# Fitting a minibinder to a Halobacteriovoraceae protein

The surface this binder covers is a patch of strands and neighboring loops, where methionine, valine, leucine and isoleucine side chains lie among several lysines. It belongs to a zinc finger/thioredoxin putative domain-containing protein from Halobacteriovoraceae, and the sequence here may be just one domain of it.

Target: MSELGVGKEIVTNCSKCSLELAHIIEVMENPTTPLRVKCKTCGSSHKFKVKKAAKAKTTRTRKPRVSSEQKLLNNWEEAMAKAKGETQKYSIKEKFEIGEIVDHPKFGIGVVGKALDANKIEVIFKTSLKVLMHNK

The binder is a helical protein of 79 residues that meets the patch mainly with its second and third helices.

Starting binder: SEIARLIIEFVDEFERRYGKEIAEDLKEYLRYRRRRARGNFSRRELRDIAEDFRYIVYEYAEEGGYELMRIVRRIRRLL

Predicted complex (target, then binder):
Amino acid sequence: MSELGVGKEIVTNCSKCSLELAHIIEVMENPTTPLRVKCKTCGSSHKFKVKKAAKAKTTRTRKPRVSSEQKLLNNWEEAMAKAKGETQKYSIKEKFEIGEIVDHPKFGIGVVGKALDANKIEVIFKTSLKVLMHNK
Amino acid sequence: SEIARLIIEFVDEFERRYGKEIAEDLKEYLRYRRRRARGNFSRRELRDIAEDFRYIVYEYAEEGGYELMRIVRRIRRLL
Repeated sequence: MSELGVGKEIVTNCSKCSLELAHIIEVMENPTTPLRVKCKTCGSSHKFKVKKAAKAKTTRTRKPRVSSEQKLLNNWEEAMAKAKGETQKYSIKEKFEIGEIVDHPKFGIGVVGKALDANKIEVIFKTSLKVLMHNK
Repeated sequence: SEIARLIIEFVDEFERRYGKEIAEDLKEYLRYRRRRARGNFSRRELRDIAEDFRYIVYEYAEEGGYELMRIVRRIRRLL
């Protein structure tokens, strides 16, 4: 569970090598984000570049460690572990209860997580959270 | 009627974008509602159907969802 720190290794893209290689952290920008890294392969020191996460770094709480995709998968896995009953084919006309497993022809296997109203359910799929009609 | 034509148009466009299997569920939903209707759909029933269509477009949102929503808006304007 050790976090990043000066002297720790991190795998990131080396600007000079144009490959994802191990680097030694030289300077931290904040407790969780490196500022400068040194490539262990070529020895060059360059700024730590985060492909996409740089846009979301200024949060007021603990920084996210898990991508949005991984959060959804974790959520799905937890829901599947608690789910009960046999997998049922999803249909707009059928009534589903919280905890039941549905097989949607487009979205795949999901678990009913919430009943939003008499005709709407929130279903947890591997890659998405969808609100679907039911009992109509 | 014009609304009936638009409903058919919505279903046809939905099937074109998402395929027959997914569209069959929508068609069965409409057949079921028609069997429960006393004669033709009432204005209230048509409003419910239009709202259901809006929800379906929202959940399937892809590049083509704009065209489906355009049909829904045309239906709603007639109601």

Every structure and outcome here comes from computer prediction, not laboratory measurement. Each mutant is compared with its parent, the best design up to that point.

## E21A

Binder E21, on helix 2, rests against target P105. Trimming it to alanine is predicted to be tolerated, and the parent stays. The binder shifts and A21 has no lasting partner, suggesting that the proline contact is worth little.

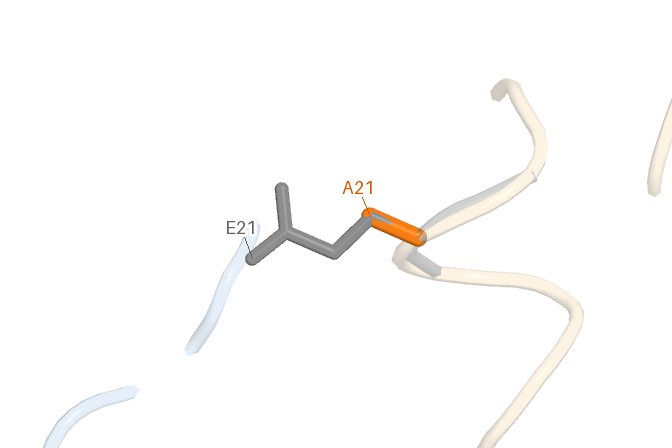
E21A, with the old side chain gray and the new one orange; target residues, blue in other close-ups, are too distant to appear. The close-ups each come from a single predicted structure, whose polar contacts are dashed; the discussion ignores those that don't recur across predictions.

## E28L and E59W

On helix 2, E28 forms a salt bridge with target K93, while E59 on helix 3 has a backbone hydrogen bond with target K130. Making both hydrophobic is predicted to diminish binding, so the pair is dropped. The mutant cannot be placed reliably on the target. The lost charge pair or the bulky tryptophan could be responsible.

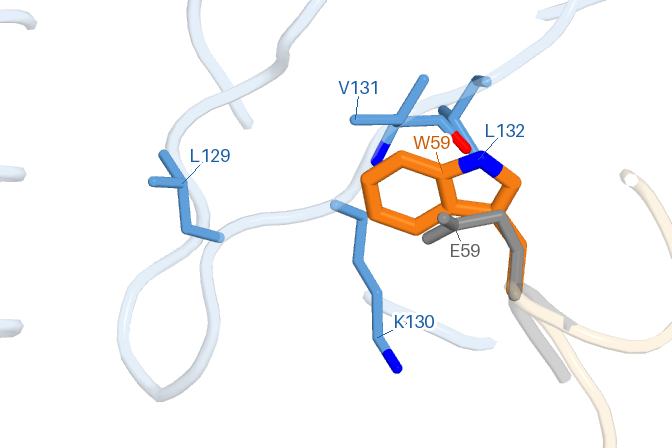
E59W, laid onto the parent's pose beside target L129, K130, V131 and L132.

## Y32H

Y32 on helix 2 only grazes target K136. Histidine here is predicted to be advantageous, and this mutant becomes the parent. The binder repositions, but H32 touches the same lysine just as lightly, so the contacts leave the gain unexplained.

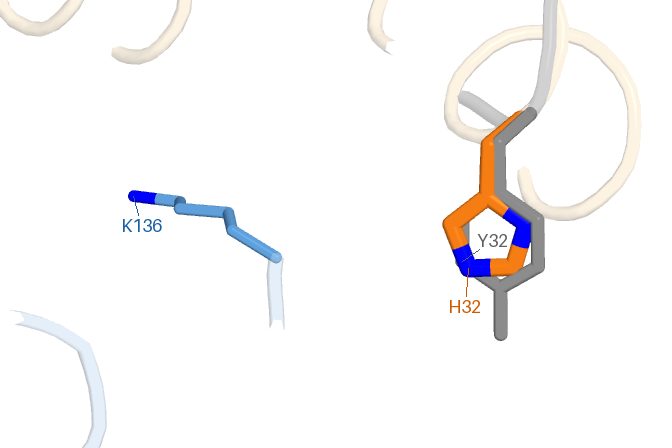
Y32H near target K136, with the old binder laid onto the new pose.

## H32W and E62H

Two light contacts change together: H32 with target K136, and the binder's loop residue E62 with target K130. The combination is predicted to be damaging and is discarded. No dependable arrangement emerges. Tryptophan may be too large for its site, but its effect cannot be separated from the loss of the glutamate.

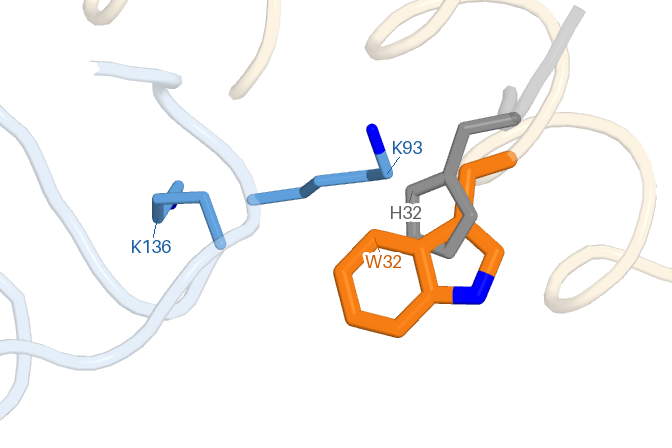
H32W beside target K93 and K136.

## Y55F

Y55 on helix 3 leans on target K120, and phenylalanine removes only its hydroxyl. The mutation is predicted to boost binding and is carried forward. In a shifted pose, F55 keeps that contact and also meets target V131, L132 and M133. Without a polar tip to hydrate, the ring probably settles more easily against this largely nonpolar strand.

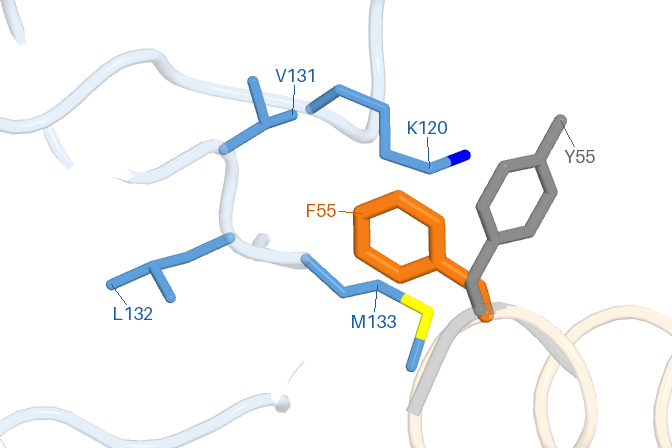
Y55F with target K120, V131, L132 and M133, the old binder laid onto the new pose.

## R33E

R33 on helix 2 holds a positive charge close to another, target K136. Reversing it is predicted to diminish binding, so arginine remains.

E33 finds no steady partner, and the binder moves. E21 gains a salt bridge to target K89 and H32 a hydrogen bond to the backbone of target K136, but D52 stops packing against that lysine. That loss may outweigh the gains: removing an apparent repulsion can disturb its neighbors.

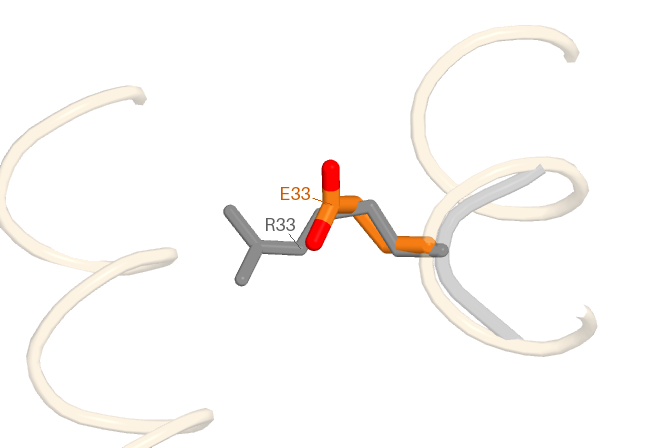
R33E, with the old binder laid onto the new pose and no target residue near enough to draw.

## R31E

The same reversal now falls on R31, a helix 2 residue with no consistent target contact. It is predicted to be tolerated, and the parent is unchanged. E31 also stays clear of the target, while E28 loses its packing against target K93 at little apparent cost.

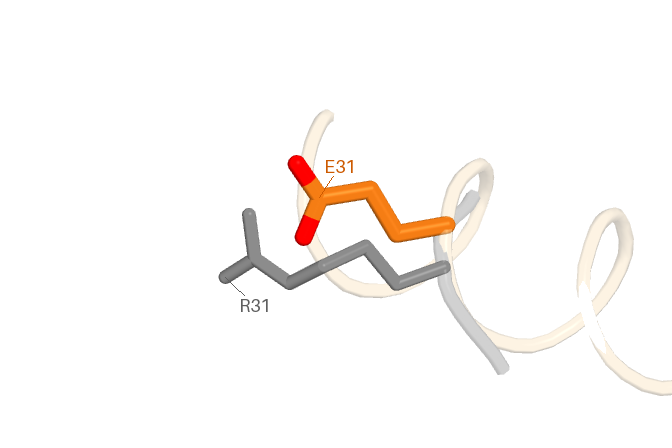
R31E, with no target residue within drawing distance.

## E28I and D52N

E28 lies against target K93 and pairs with its charge. D52, on helix 3, does the same with target K136 and also touches target M133. Replacing both is predicted to be severely damaging, and neither mutation is kept. The binder's placement becomes uncertain, plausibly because both salt bridges are gone, though the blame cannot be divided.

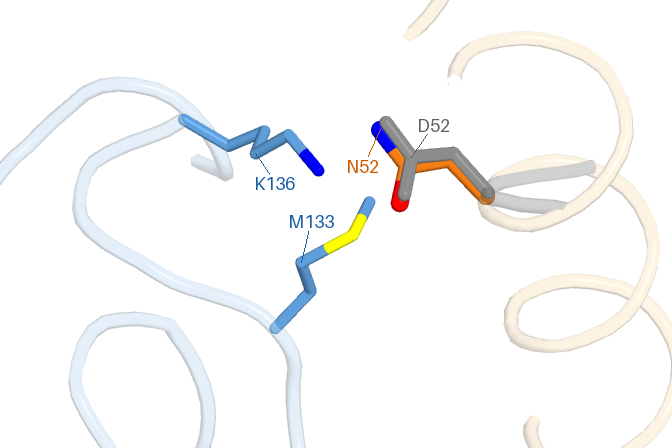
D52N, laid onto the parent's pose next to target M133 and K136.

## Y29D

The ring of Y29, on helix 2, sits against target I92 and K136. With aspartate there, predicted binding falls sharply, and the parent stays. No trustworthy pose remains. A short, charged side chain presumably cannot replace the broad surface that tyrosine offers the isoleucine and the lysine's hydrocarbon stem.

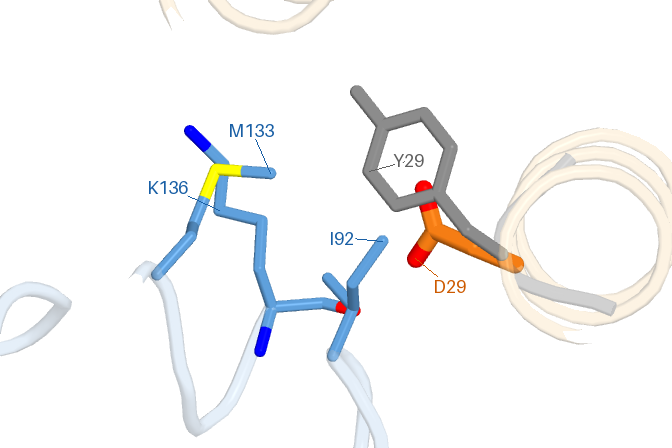
Y29D, laid onto the parent's pose among target I92, M133 and K136.

## R31E and E59V

R31 is still out of contact, and E59 now rests on target L132. Mutating the two together is predicted to be advantageous, and both changes enter the parent. The pose adjusts, bringing V59 against target F107 while E31 remains unengaged. Since R31E alone is neutral in the same parent, valine is the likelier cause, perhaps because a compact nonpolar group suits the aromatic ring.

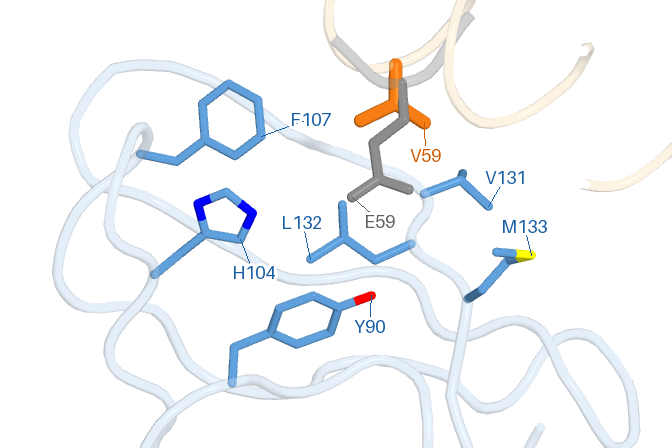
E59V with target Y90, H104, F107, V131, L132 and M133.

## E28Q and F55V

In this parent, E28 only brushes target S91 and K93, whereas F55 spans target K120, V131, L132 and M133. The double mutation is predicted to diminish binding greatly and is set aside.

Q28 skims target K93, and V55 keeps only faint contact with target K120 and M133. A new salt bridge from E62 to target K130 does not compensate. Losing the ring is the likely problem, although it is not tested alone.

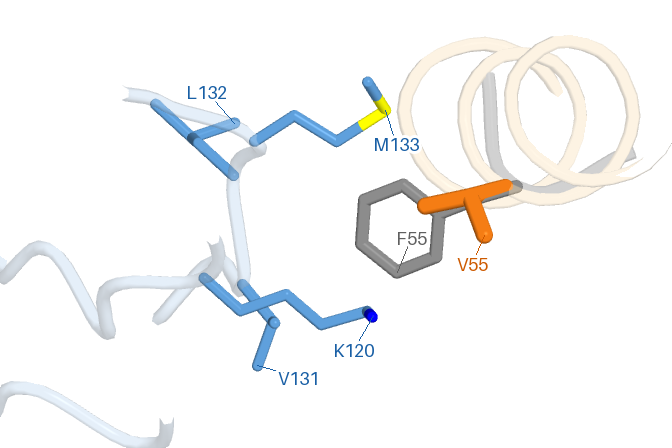
F55V facing target K120, V131, L132 and M133.

## E21A in the current parent

E21 still lies against target P105 when alanine is tried again. Predicted binding is essentially unchanged, and glutamate stays. A21 now just reaches the proline, which again suggests that a long side chain adds little here.

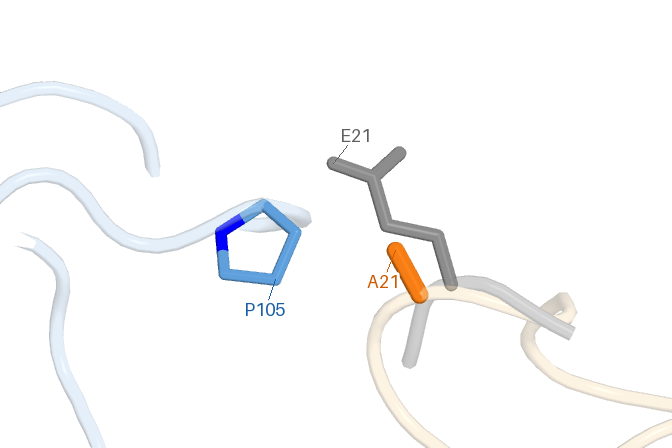
E21A beside target P105.

## R44Y and I56L

Both positions are on helix 3, where R44 has no regular partner and I56 touches target M133. The pair is predicted to boost binding and makes the new parent.

Y44 stays off the target, and L56 meets the same methionine. The binder shifts, and D25 loses its hydrogen bond to target S91. Leucine's different branching might improve the fit, but the contacts offer no clear explanation, and neither mutation is isolated.

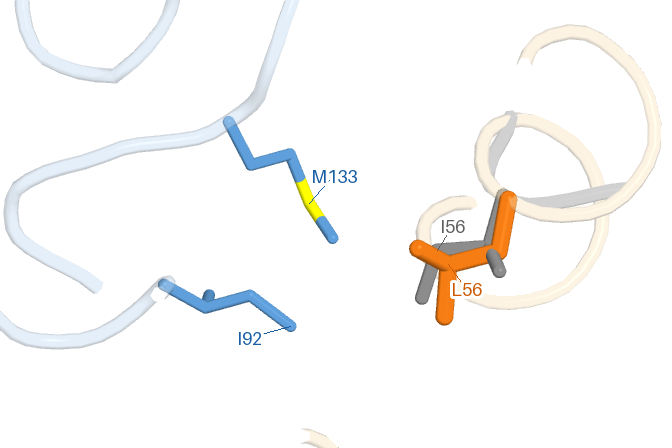
I56L near target I92 and M133, with the old binder laid onto the new pose.

## Y58R and R76E

Y58 on helix 3 contacts target C17 and T41, while R76 on helix 4 has no stable contact. These substitutions are predicted to be tolerated but are not carried forward. Neither new side chain engages the target, so the tyrosine's contacts appear dispensable, at least in this pairing.

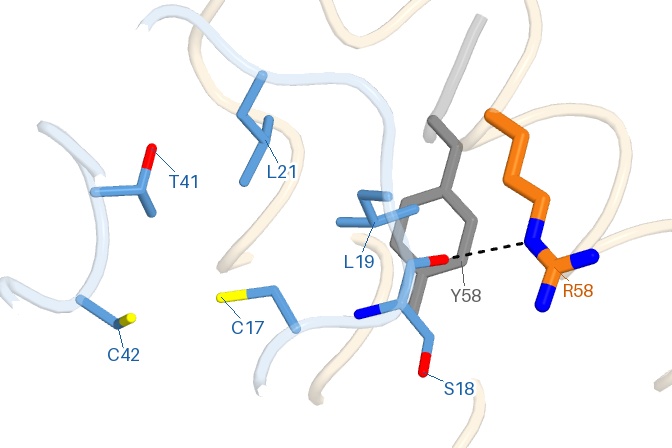
Y58R with target C17, S18, L19, L21, T41 and C42.

## D52W

D52 remains tucked against target M133 and K136, with a salt bridge to the lysine. Tryptophan is predicted to be highly damaging, so aspartate is retained. The mutant has no well-defined position on the target. This single mutation implicates position 52 directly, though lost charge and added bulk could both contribute.

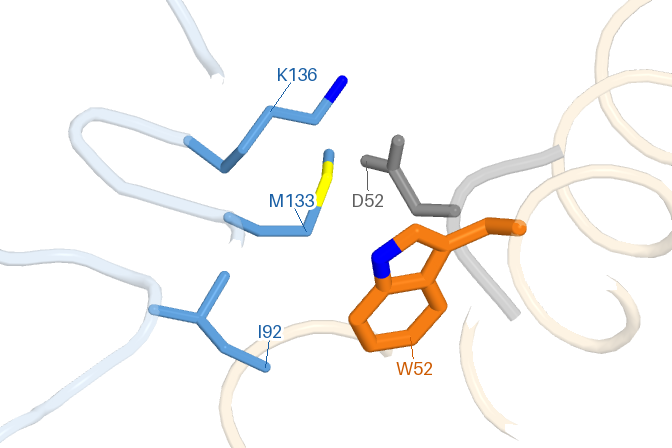
D52W among target I92, M133 and K136.

## E21F and D48E

E21 touches target P105, and D48 on helix 3 forms a salt bridge with target K136. Changing both is predicted to diminish binding, and the parent stands. Neither replacement holds a target contact, and binder Y60 comes away from target F107. Given that position 21 tolerates alanine, a longer acid missing the lysine is a plausible cause, but phenylalanine could bring its own problems.

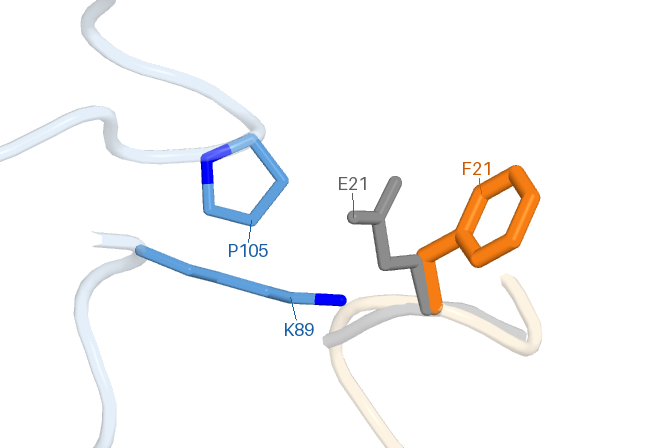
E21F near target K89 and P105.

## F55N and E62W

F55 covers target K120 and V131 through M133, while E62 makes glancing contact with target K40 and K106. A large loss of binding is predicted, and the mutant is dropped. W62 settles against target K106, but N55 retains only a light touch on target K120. As with valine, the smaller side chain probably leaves the strand uncovered, though a second mutation again complicates the reading.

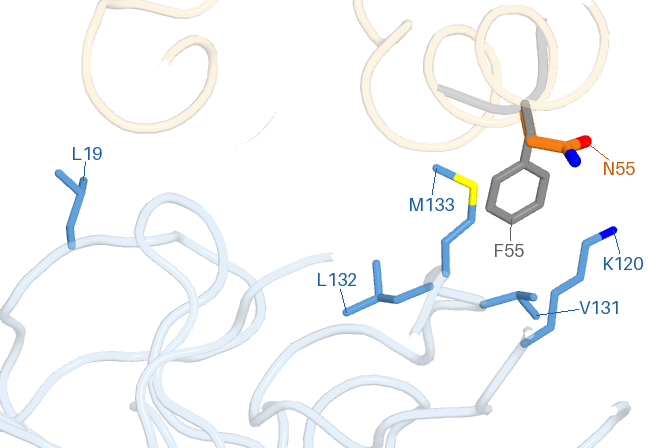
F55N with target L19, K120, V131, L132 and M133.

## L56F and E63Y

L56 rests on target M133, and the binder's loop residue E63 just reaches target K40. The two aromatics are predicted to be tolerated, leaving the parent in place.

F56 contacts target I92 as well as M133, and Y63 meets target E9. Elsewhere, H32 gains a hydrogen bond to the backbone of target K136, and binder M69 reaches target T41. Extra contacts do not necessarily mean stronger predicted binding.

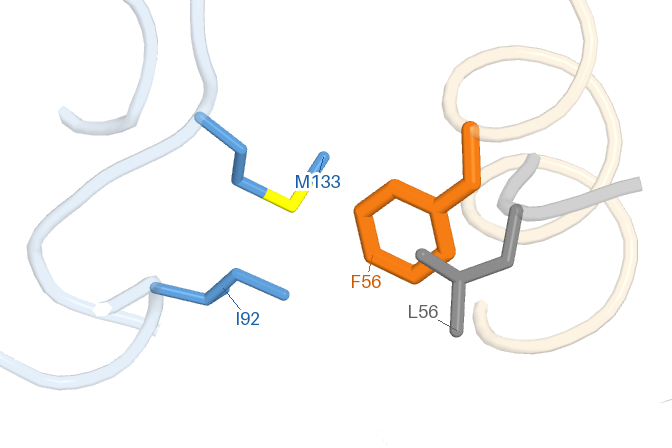
L56F beside target I92 and M133.

## The resulting design

The best design overall is the parent established by R44Y and I56L, which also carries R31E, Y32H, Y55F and E59V. It is predicted to bind far better than the starting binder, and its interface is modelled with confidence.

Final binder: SEIARLIIEFVDEFERRYGKEIAEDLKEYLEHRRRRARGNFSRYELRDIAEDFRFLVYVYAEEGGYELMRIVRRIRRLL

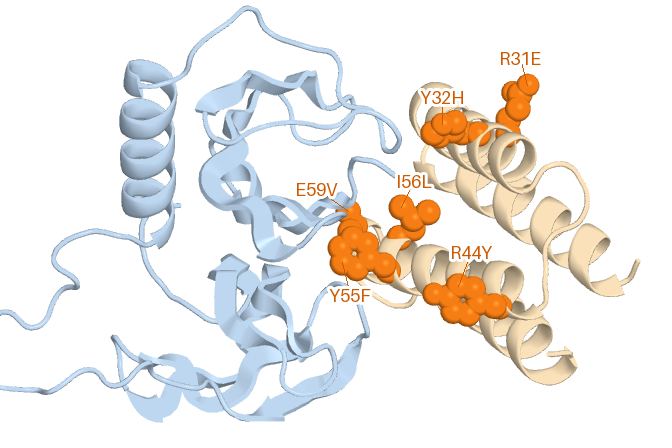
The whole final complex, with the target pale blue, the binder pale orange and side chains that differ from the start as orange spheres.

## What this target wants

The predictions favor a nonpolar center on binder helix 3. Phenylalanine at 55 covers target K120 and V131 through M133, a hydrophobic residue such as leucine at 56 meets target M133, and valine at 59 reaches target F107. On helix 2, they favor the ring of Y29 against target I92 and K136. Binder D25 hydrogen bonds to the backbone of target I92, and Y60 to target H104, although neither is tested by mutation.

Beside this center, the favored design pairs two short acids, D48 and D52, with target K136, and the evidence is firmer for D52. Binder positions 21, 31 and 58 look more forgiving.

The computed outcomes argue against aspartate at 29, tryptophan at 52 and, from paired mutations only, small or polar residues at 55. They also discourage making R33 acidic simply because a target lysine is nearby: a negative charge seems useful only where it can reach its partner without unsettling the packing around it.